# Shaping a minibinder for a bacterial DksA/TraR zinc finger protein

The target is a bacterial protein containing a DksA/TraR C4-type zinc finger domain. The site considered here is mostly helical, with a few adjoining loops, and the binder is an 87-residue minibinder.

Target sequence: MNKIDLKKYKEKLDKELANLEKELESVGRRNPSNPNDWEAKQPEENIPGADLNEVADSIDDFESNSAILNDLEAKYNNVKLALEKIEEETYGLCEVDGKPIEEARLEANPSARTCKEHINTNLR

Starting binder sequence: SERARRDAFVARNREAIARVRRRARRRVRERLRRTGDPARVERVLRELEDAFEKGLRMAVRLAEDQHAFALDGLEFIKNAEIELLNQ

Nothing here was measured: all structures and effects on binding are computed predictions. Each variant is built from the best design so far, the incumbent, and compared with it.

## Binder helices 2 and 3

The starting design has no reliably modelled position on the target, so its Leu62, in helix 2, has no assignable contacts. Suppose Leu62→Met were present. Would this become a poorer binder? Yes, a poorer one is predicted. The variant cannot be placed reliably either, leaving no contacts to explain the drop. Leu62 stays.

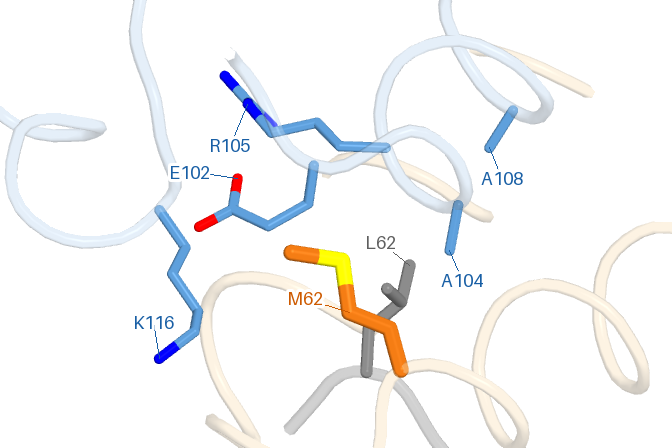
Binder Leu62→Met near target Ala104, Arg105 and Lys116, with the old side chain in gray, the new one in orange and target residues in blue. Throughout, dashed lines are the polar contacts of just the one model drawn; the text counts only contacts that most of the models share.

The partners of binder Asn79, in helix 3, are likewise unknown at this stage. Could Asn79→Glu weaken the interaction? Yes, it is expected to. The substitution adds length and a negative charge, but the binding geometry remains uncertain, and so does the cause. Asn79 is kept.

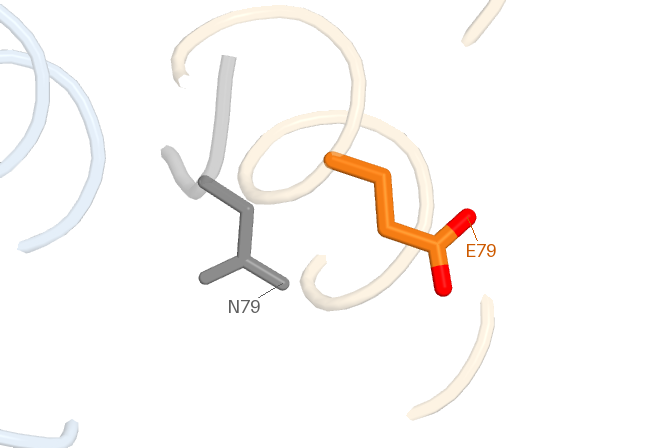
Binder Asn79→Glu, with the old binder overlaid on the new pose and no target residue near enough to draw.

Binder Phe69, also in helix 3, has no defined contacts either. Is Phe69→Leu an upgrade over the incumbent? Yes, a large predicted upgrade. The complex now takes a well-defined shape, with the leucine resting against target Arg105, Lys116 and Ile119. A smaller aliphatic side chain may fit among these residues more easily than a rigid ring. This variant becomes the incumbent.

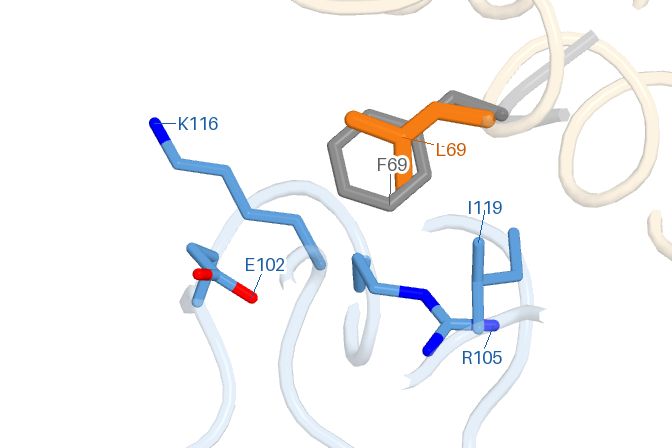
Binder Phe69→Leu among target Glu102, Arg105, Lys116 and Ile119.

## Around target Arg105 and Asn109

One turn along helix 3, binder Asp72 forms a salt bridge with target Arg105 and both touches and hydrogen-bonds to target Asn109. Does Asp72→Pro strengthen or weaken the complex? It weakens the modelled complex severely, and no dependable binding geometry remains. Proline removes the carboxylate and tends to disrupt helices, so either effect could be responsible. Asp72 stays.

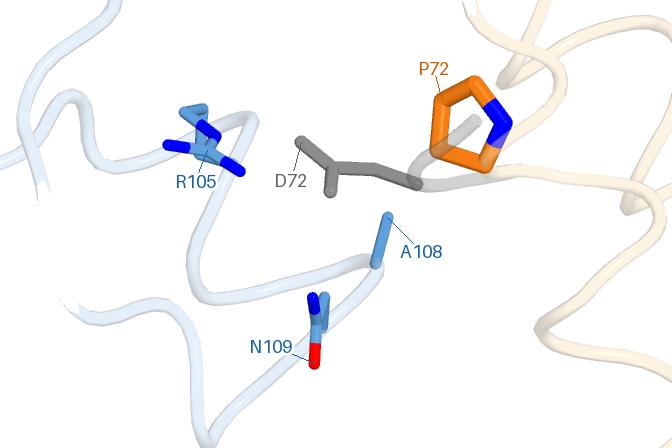
Binder Asp72→Pro, overlaid on the earlier pose beside target Arg105, Ala108 and Asn109.

Suppose Arg27→Ile and Asp72→Leu were both present, replacing the binder's helix 1 salt bridge partner for target Glu23 and its helix 3 partner for target Arg105. Would this be a poorer binder? Yes, a far poorer one by prediction, with no clear placement on the target. Hydrophobic side chains cannot pair with those charges, a plausible cause, though the two effects cannot be separated. Neither substitution is kept.

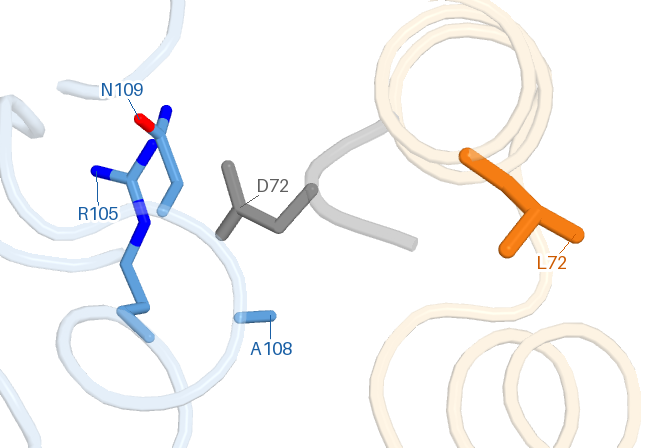
Binder Asp72→Leu, overlaid on the earlier pose with target Arg105, Ala108 and Asn109.

## Helix 1 and the far end of helix 3

Binder Asn13, in helix 1, has no consistent partner, while binder Lys78, in helix 3, only grazes target Asp71. Could Asn13→Leu with Lys78→Arg weaken the interaction? Unlikely; the pair is predicted to strengthen it.

The binder shifts, bringing Leu13 against target Ile59. Its Arg78 lies along target Phe62, Ile68 and Lys75 and hydrogen-bonds to the backbone of target Asn70. These gains seem to outweigh the nearby positive charge of target Lys75 and the loss of binder Arg27's salt bridge. Neither substitution can be credited alone, and both carry forward.

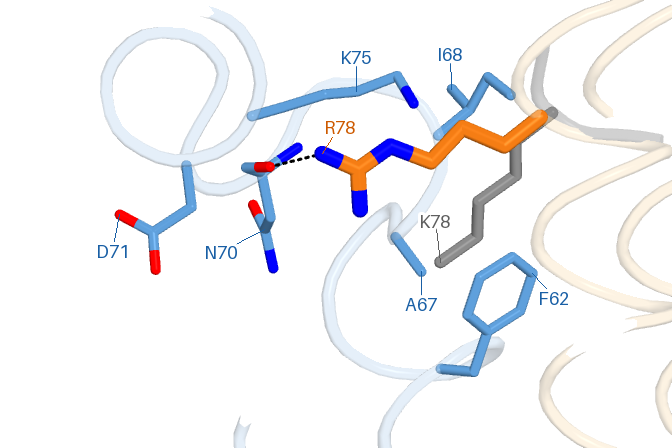
Binder Lys78→Arg near target Phe62, Ile68, Asn70, Asp71 and Lys75, with the old binder overlaid on the new pose.

Binder Arg22, in helix 1, makes no lasting contact with the target. Is Arg22→Glu an upgrade? No, it is computed to be a sideways move. Glutamate finds no partner either, which probably explains why reversing the charge matters so little, although binder Glu83 stops touching target Lys15. The incumbent keeps Arg22.

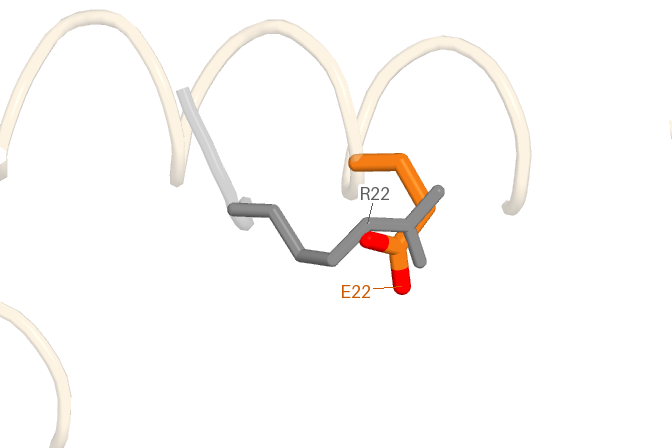
Binder Arg22→Glu, with no target residue close enough to show.

In the incumbent, binder Asn79 sits against target Glu16 and hydrogen-bonds to both it and target Lys75. Does Asn79→Gly strengthen or weaken the complex? It is predicted to weaken it greatly, leaving the binder's position unresolved. Glycine has no side chain for those bonds and may loosen the helix. Since glutamate also fared worse earlier, the position may prefer a neutral amide that can both donate and accept hydrogen bonds. Asn79 remains.

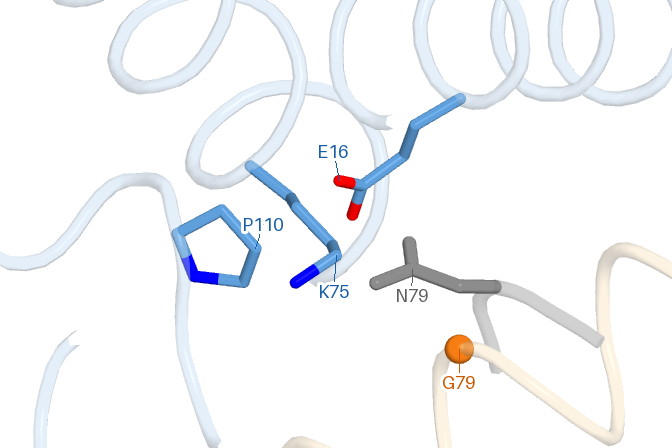
Binder Asn79→Gly with target Glu16, Lys75 and Pro110.

## Along helix 3 and the end of helix 2

Binder Ala68 lightly brushes target Pro48, Val55 and Ile119, while binder Asp72 still engages target Arg105 and Asn109. Suppose Ala68→Asp and Asp72→Ala were present. Would the binder be poorer? Yes, it is expected to be much poorer, and it has no convincing docked arrangement. An aspartate one turn earlier apparently cannot stand in for Asp72, and may itself be unwelcome among nonpolar neighbours. Both substitutions are dropped.

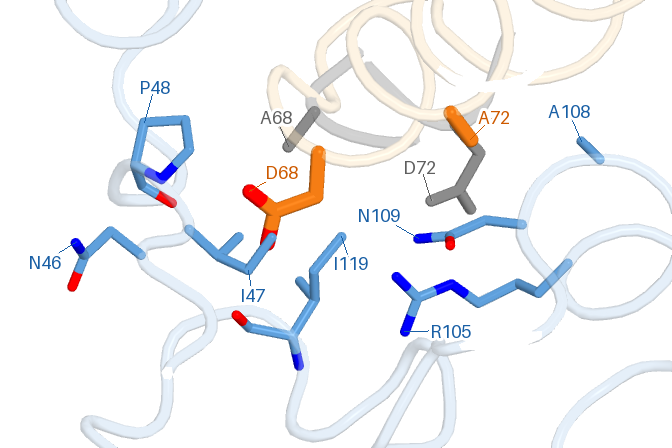
Binder Ala68→Asp and Asp72→Ala, overlaid on the earlier pose near target Pro48, Arg105, Asn109 and Ile119.

Near the end of helix 3, binder Ile82 leans on target Asn19 and Lys75. Could Ile82→Ser weaken the interaction? Yes, the predicted loss is large, and the binder no longer settles into a trustworthy position. Small, polar serine probably cannot cover the surface that isoleucine buries. Ile82 is retained.

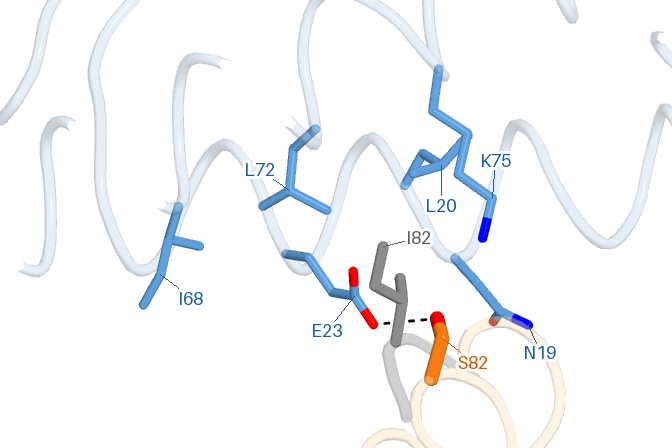
Binder Ile82→Ser with target Asn19, Leu20, Glu23 and Lys75.

In helix 2, binder Asp65 lies against target Lys116 and forms a salt bridge with it. Is Asp65→Glu an upgrade? No, it is a steep predicted downgrade. Glutamate loses the lysine and merely skims target Ala104. The charge is unchanged, so the likely problem is geometry: an extra methylene can carry a carboxylate away from its partner. Asp65 stays.

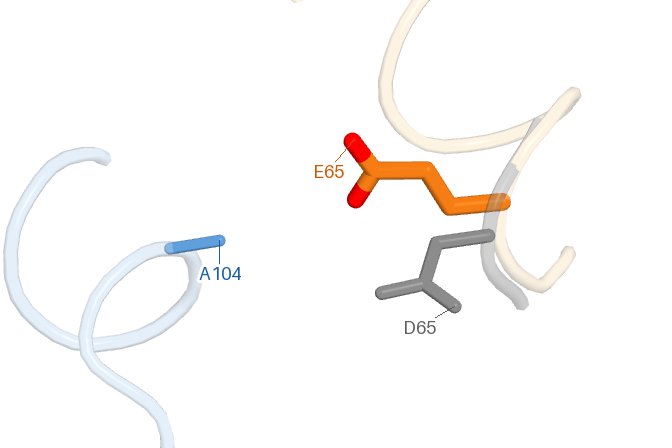
Binder Asp65→Glu near target Ala104, with the old binder overlaid on the new pose.

## Facing the target helix from Leu52 to Ser66

Binder Val20, in helix 1, touches target Glu63. Does Val20→Leu strengthen or weaken the complex? It strengthens the modelled complex. Leucine keeps that contact and also reaches target Phe62, suggesting that its extra length fills a gap beside the ring. Elsewhere, binder Arg23 gains a hydrogen bond to target Ser66, binder Arg78 meets the same serine, and binder Arg27 recovers its salt bridge with target Glu23. This variant is the new incumbent.

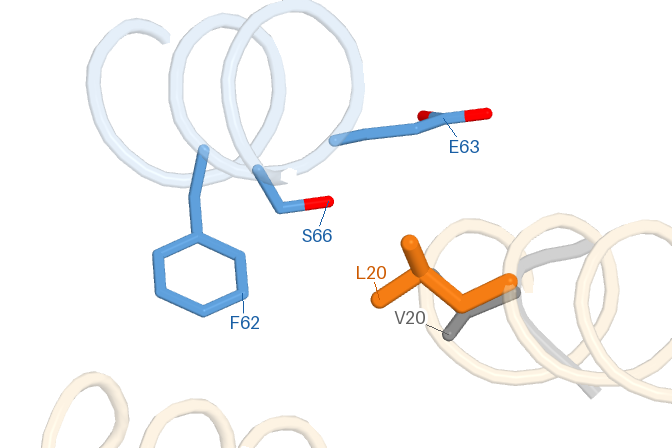
Binder Val20→Leu beside target Phe62, Glu63 and Ser66.

Binder Arg23 now hydrogen-bonds to target Ser66 and the backbone of target Glu63. Suppose Arg23→His were present. Would this be a poorer binder? Yes, according to the prediction. Histidine holds no stable contact, probably because it is too short. Binder Arg19 and Arg27 also lose their salt bridges to target Glu63 and Glu23, respectively, and a new hydrogen bond from binder Gln66 to the backbone of target Lys116 seems not to compensate. Arg23 is kept.

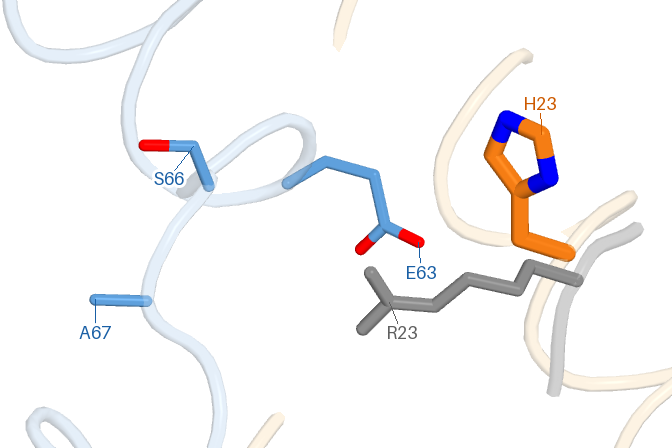
Binder Arg23→His with target Glu63, Ser66 and Ala67.

In helix 3, binder Ala68 now rests on target Ile119, and binder Leu71 nestles against target Pro48, Ser58 and Ile59. Could Ala68→Glu with Leu71→Ser weaken the interaction? Yes, it is computed to weaken it sharply.

The binder moves, with its Glu68 meeting target Ala50 and Ile119 and its Ser71 hardly reaching that isoleucine. Binder Gln66 gains its bond to the target backbone, but binder Phe9 leaves target Val55 and Ile59, and binder Arg12 leaves target Ala56. Making this nonpolar patch polar probably spoils its fit, though either substitution could dominate. Neither carries forward.

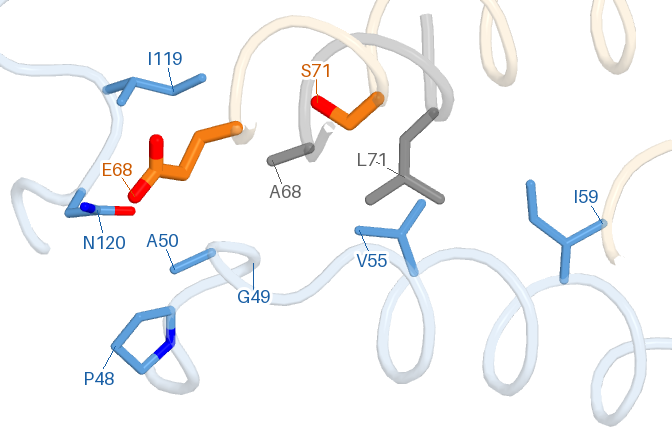
Binder Ala68→Glu and Leu71→Ser near target Pro48, Ala50, Val55, Ile59 and Ile119.

Binder Arg19, in helix 1, forms salt bridges with target Asp60 and Glu63 and lies along the latter. Is Arg19→His an upgrade? No, it is a major predicted downgrade. Histidine, shorter and mostly neutral, makes no persistent contact and seems a poor match for this acidic patch. Neighbouring links go too: binder Arg12 to target Asp60, binder Leu20 to target Glu63, and binder Arg23 to target Ser66. Arg19 stays.

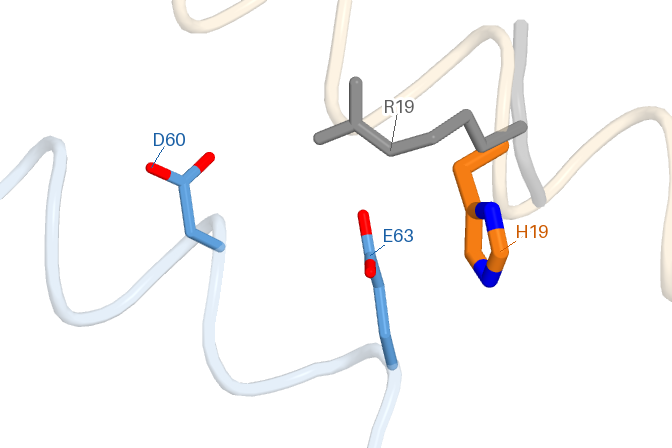
Binder Arg19→His with target Asp60 and Glu63.

Binder Leu74, in helix 3, presses against target Ile59 and Phe62. Does Leu74→Ile strengthen or weaken the complex? It is expected to weaken it. Isoleucine keeps neither contact, perhaps because branching nearer the backbone puts its bulk in a different place. Binder Arg23, Leu71 and Arg78 also lose contact with target Ser66, Ser58 and Phe62, respectively. Leu74 remains.

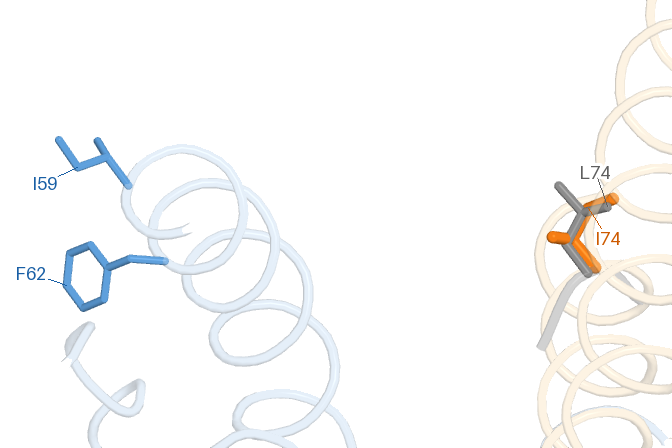
Binder Leu74→Ile beside target Ile59 and Phe62.

Early in helix 3, binder His67 sits against target Leu52. Suppose His67→Asp were present. Would the binder be poorer? Yes, poorer binding is predicted. Aspartate finds no regular partner, plausibly because a short, charged side chain suits a leucine surface badly. Binder Gln66 again bonds to the target backbone, while binder Phe9 loses target Val55 and Ile59 and binder Arg12 loses target Ala56. His67 is retained.

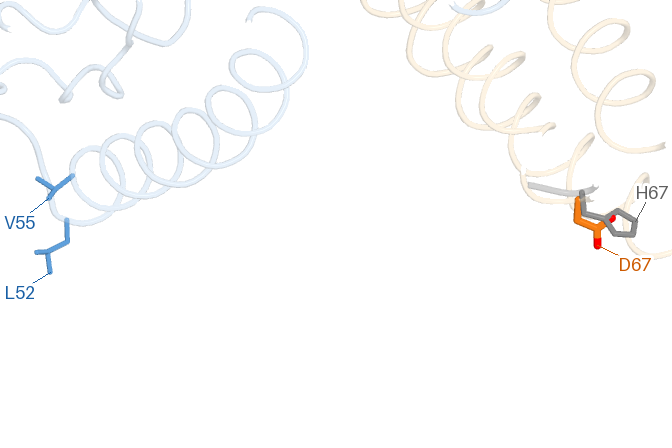
Binder His67→Asp near target Leu52 and Val55.

## The whole interface

The best design overall carries Asn13→Leu, Val20→Leu, Phe69→Leu and Lys78→Arg. It is predicted to bind far better than the starting design, and its interface is modelled with confidence.

Final binder sequence: SERARRDAFVARLREAIARLRRRARRRVRERLRRTGDPARVERVLRELEDAFEKGLRMAVRLAEDQHALALDGLEFIRNAEIELLNQ

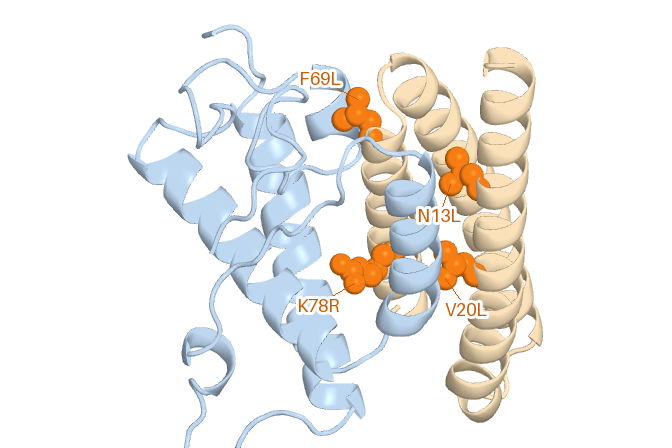
The final complex, with the target in pale blue, the binder in pale orange and side chains that differ from the start as orange spheres.

Around target Arg105, Asn109 and Lys116, the predictions favor leucine over phenylalanine at binder position 69, flanked by aspartates at 65 and 72. Even glutamate is a poor replacement at 65, and every variant lacking Asp72 fares much worse, though each also introduces a proline or a second substitution.

Along target Ile59 and Phe62, they favor leucines at binder positions 20 and 74. Binder Leu13, Ala68, Leu71 and Arg78 also belong to the preferred design, but their support comes only from paired substitutions. Nearby, long, positive arginines at binder positions 19 and 23 suit target Asp60, Glu63 and Ser66, and binder His67 suits target Leu52. Around target Glu16, Asn19 and Lys75, the preference is for an amide at binder position 79 and a bulky hydrophobic side chain at 82.

The predictions argue against proline or glycine at the contact positions of helix 3, against shortening the arginines at 19 and 23, and against polar or acidic replacements where the binder covers nonpolar surface. Above all, they favor side chains whose length and branching match the target as closely as their charge does.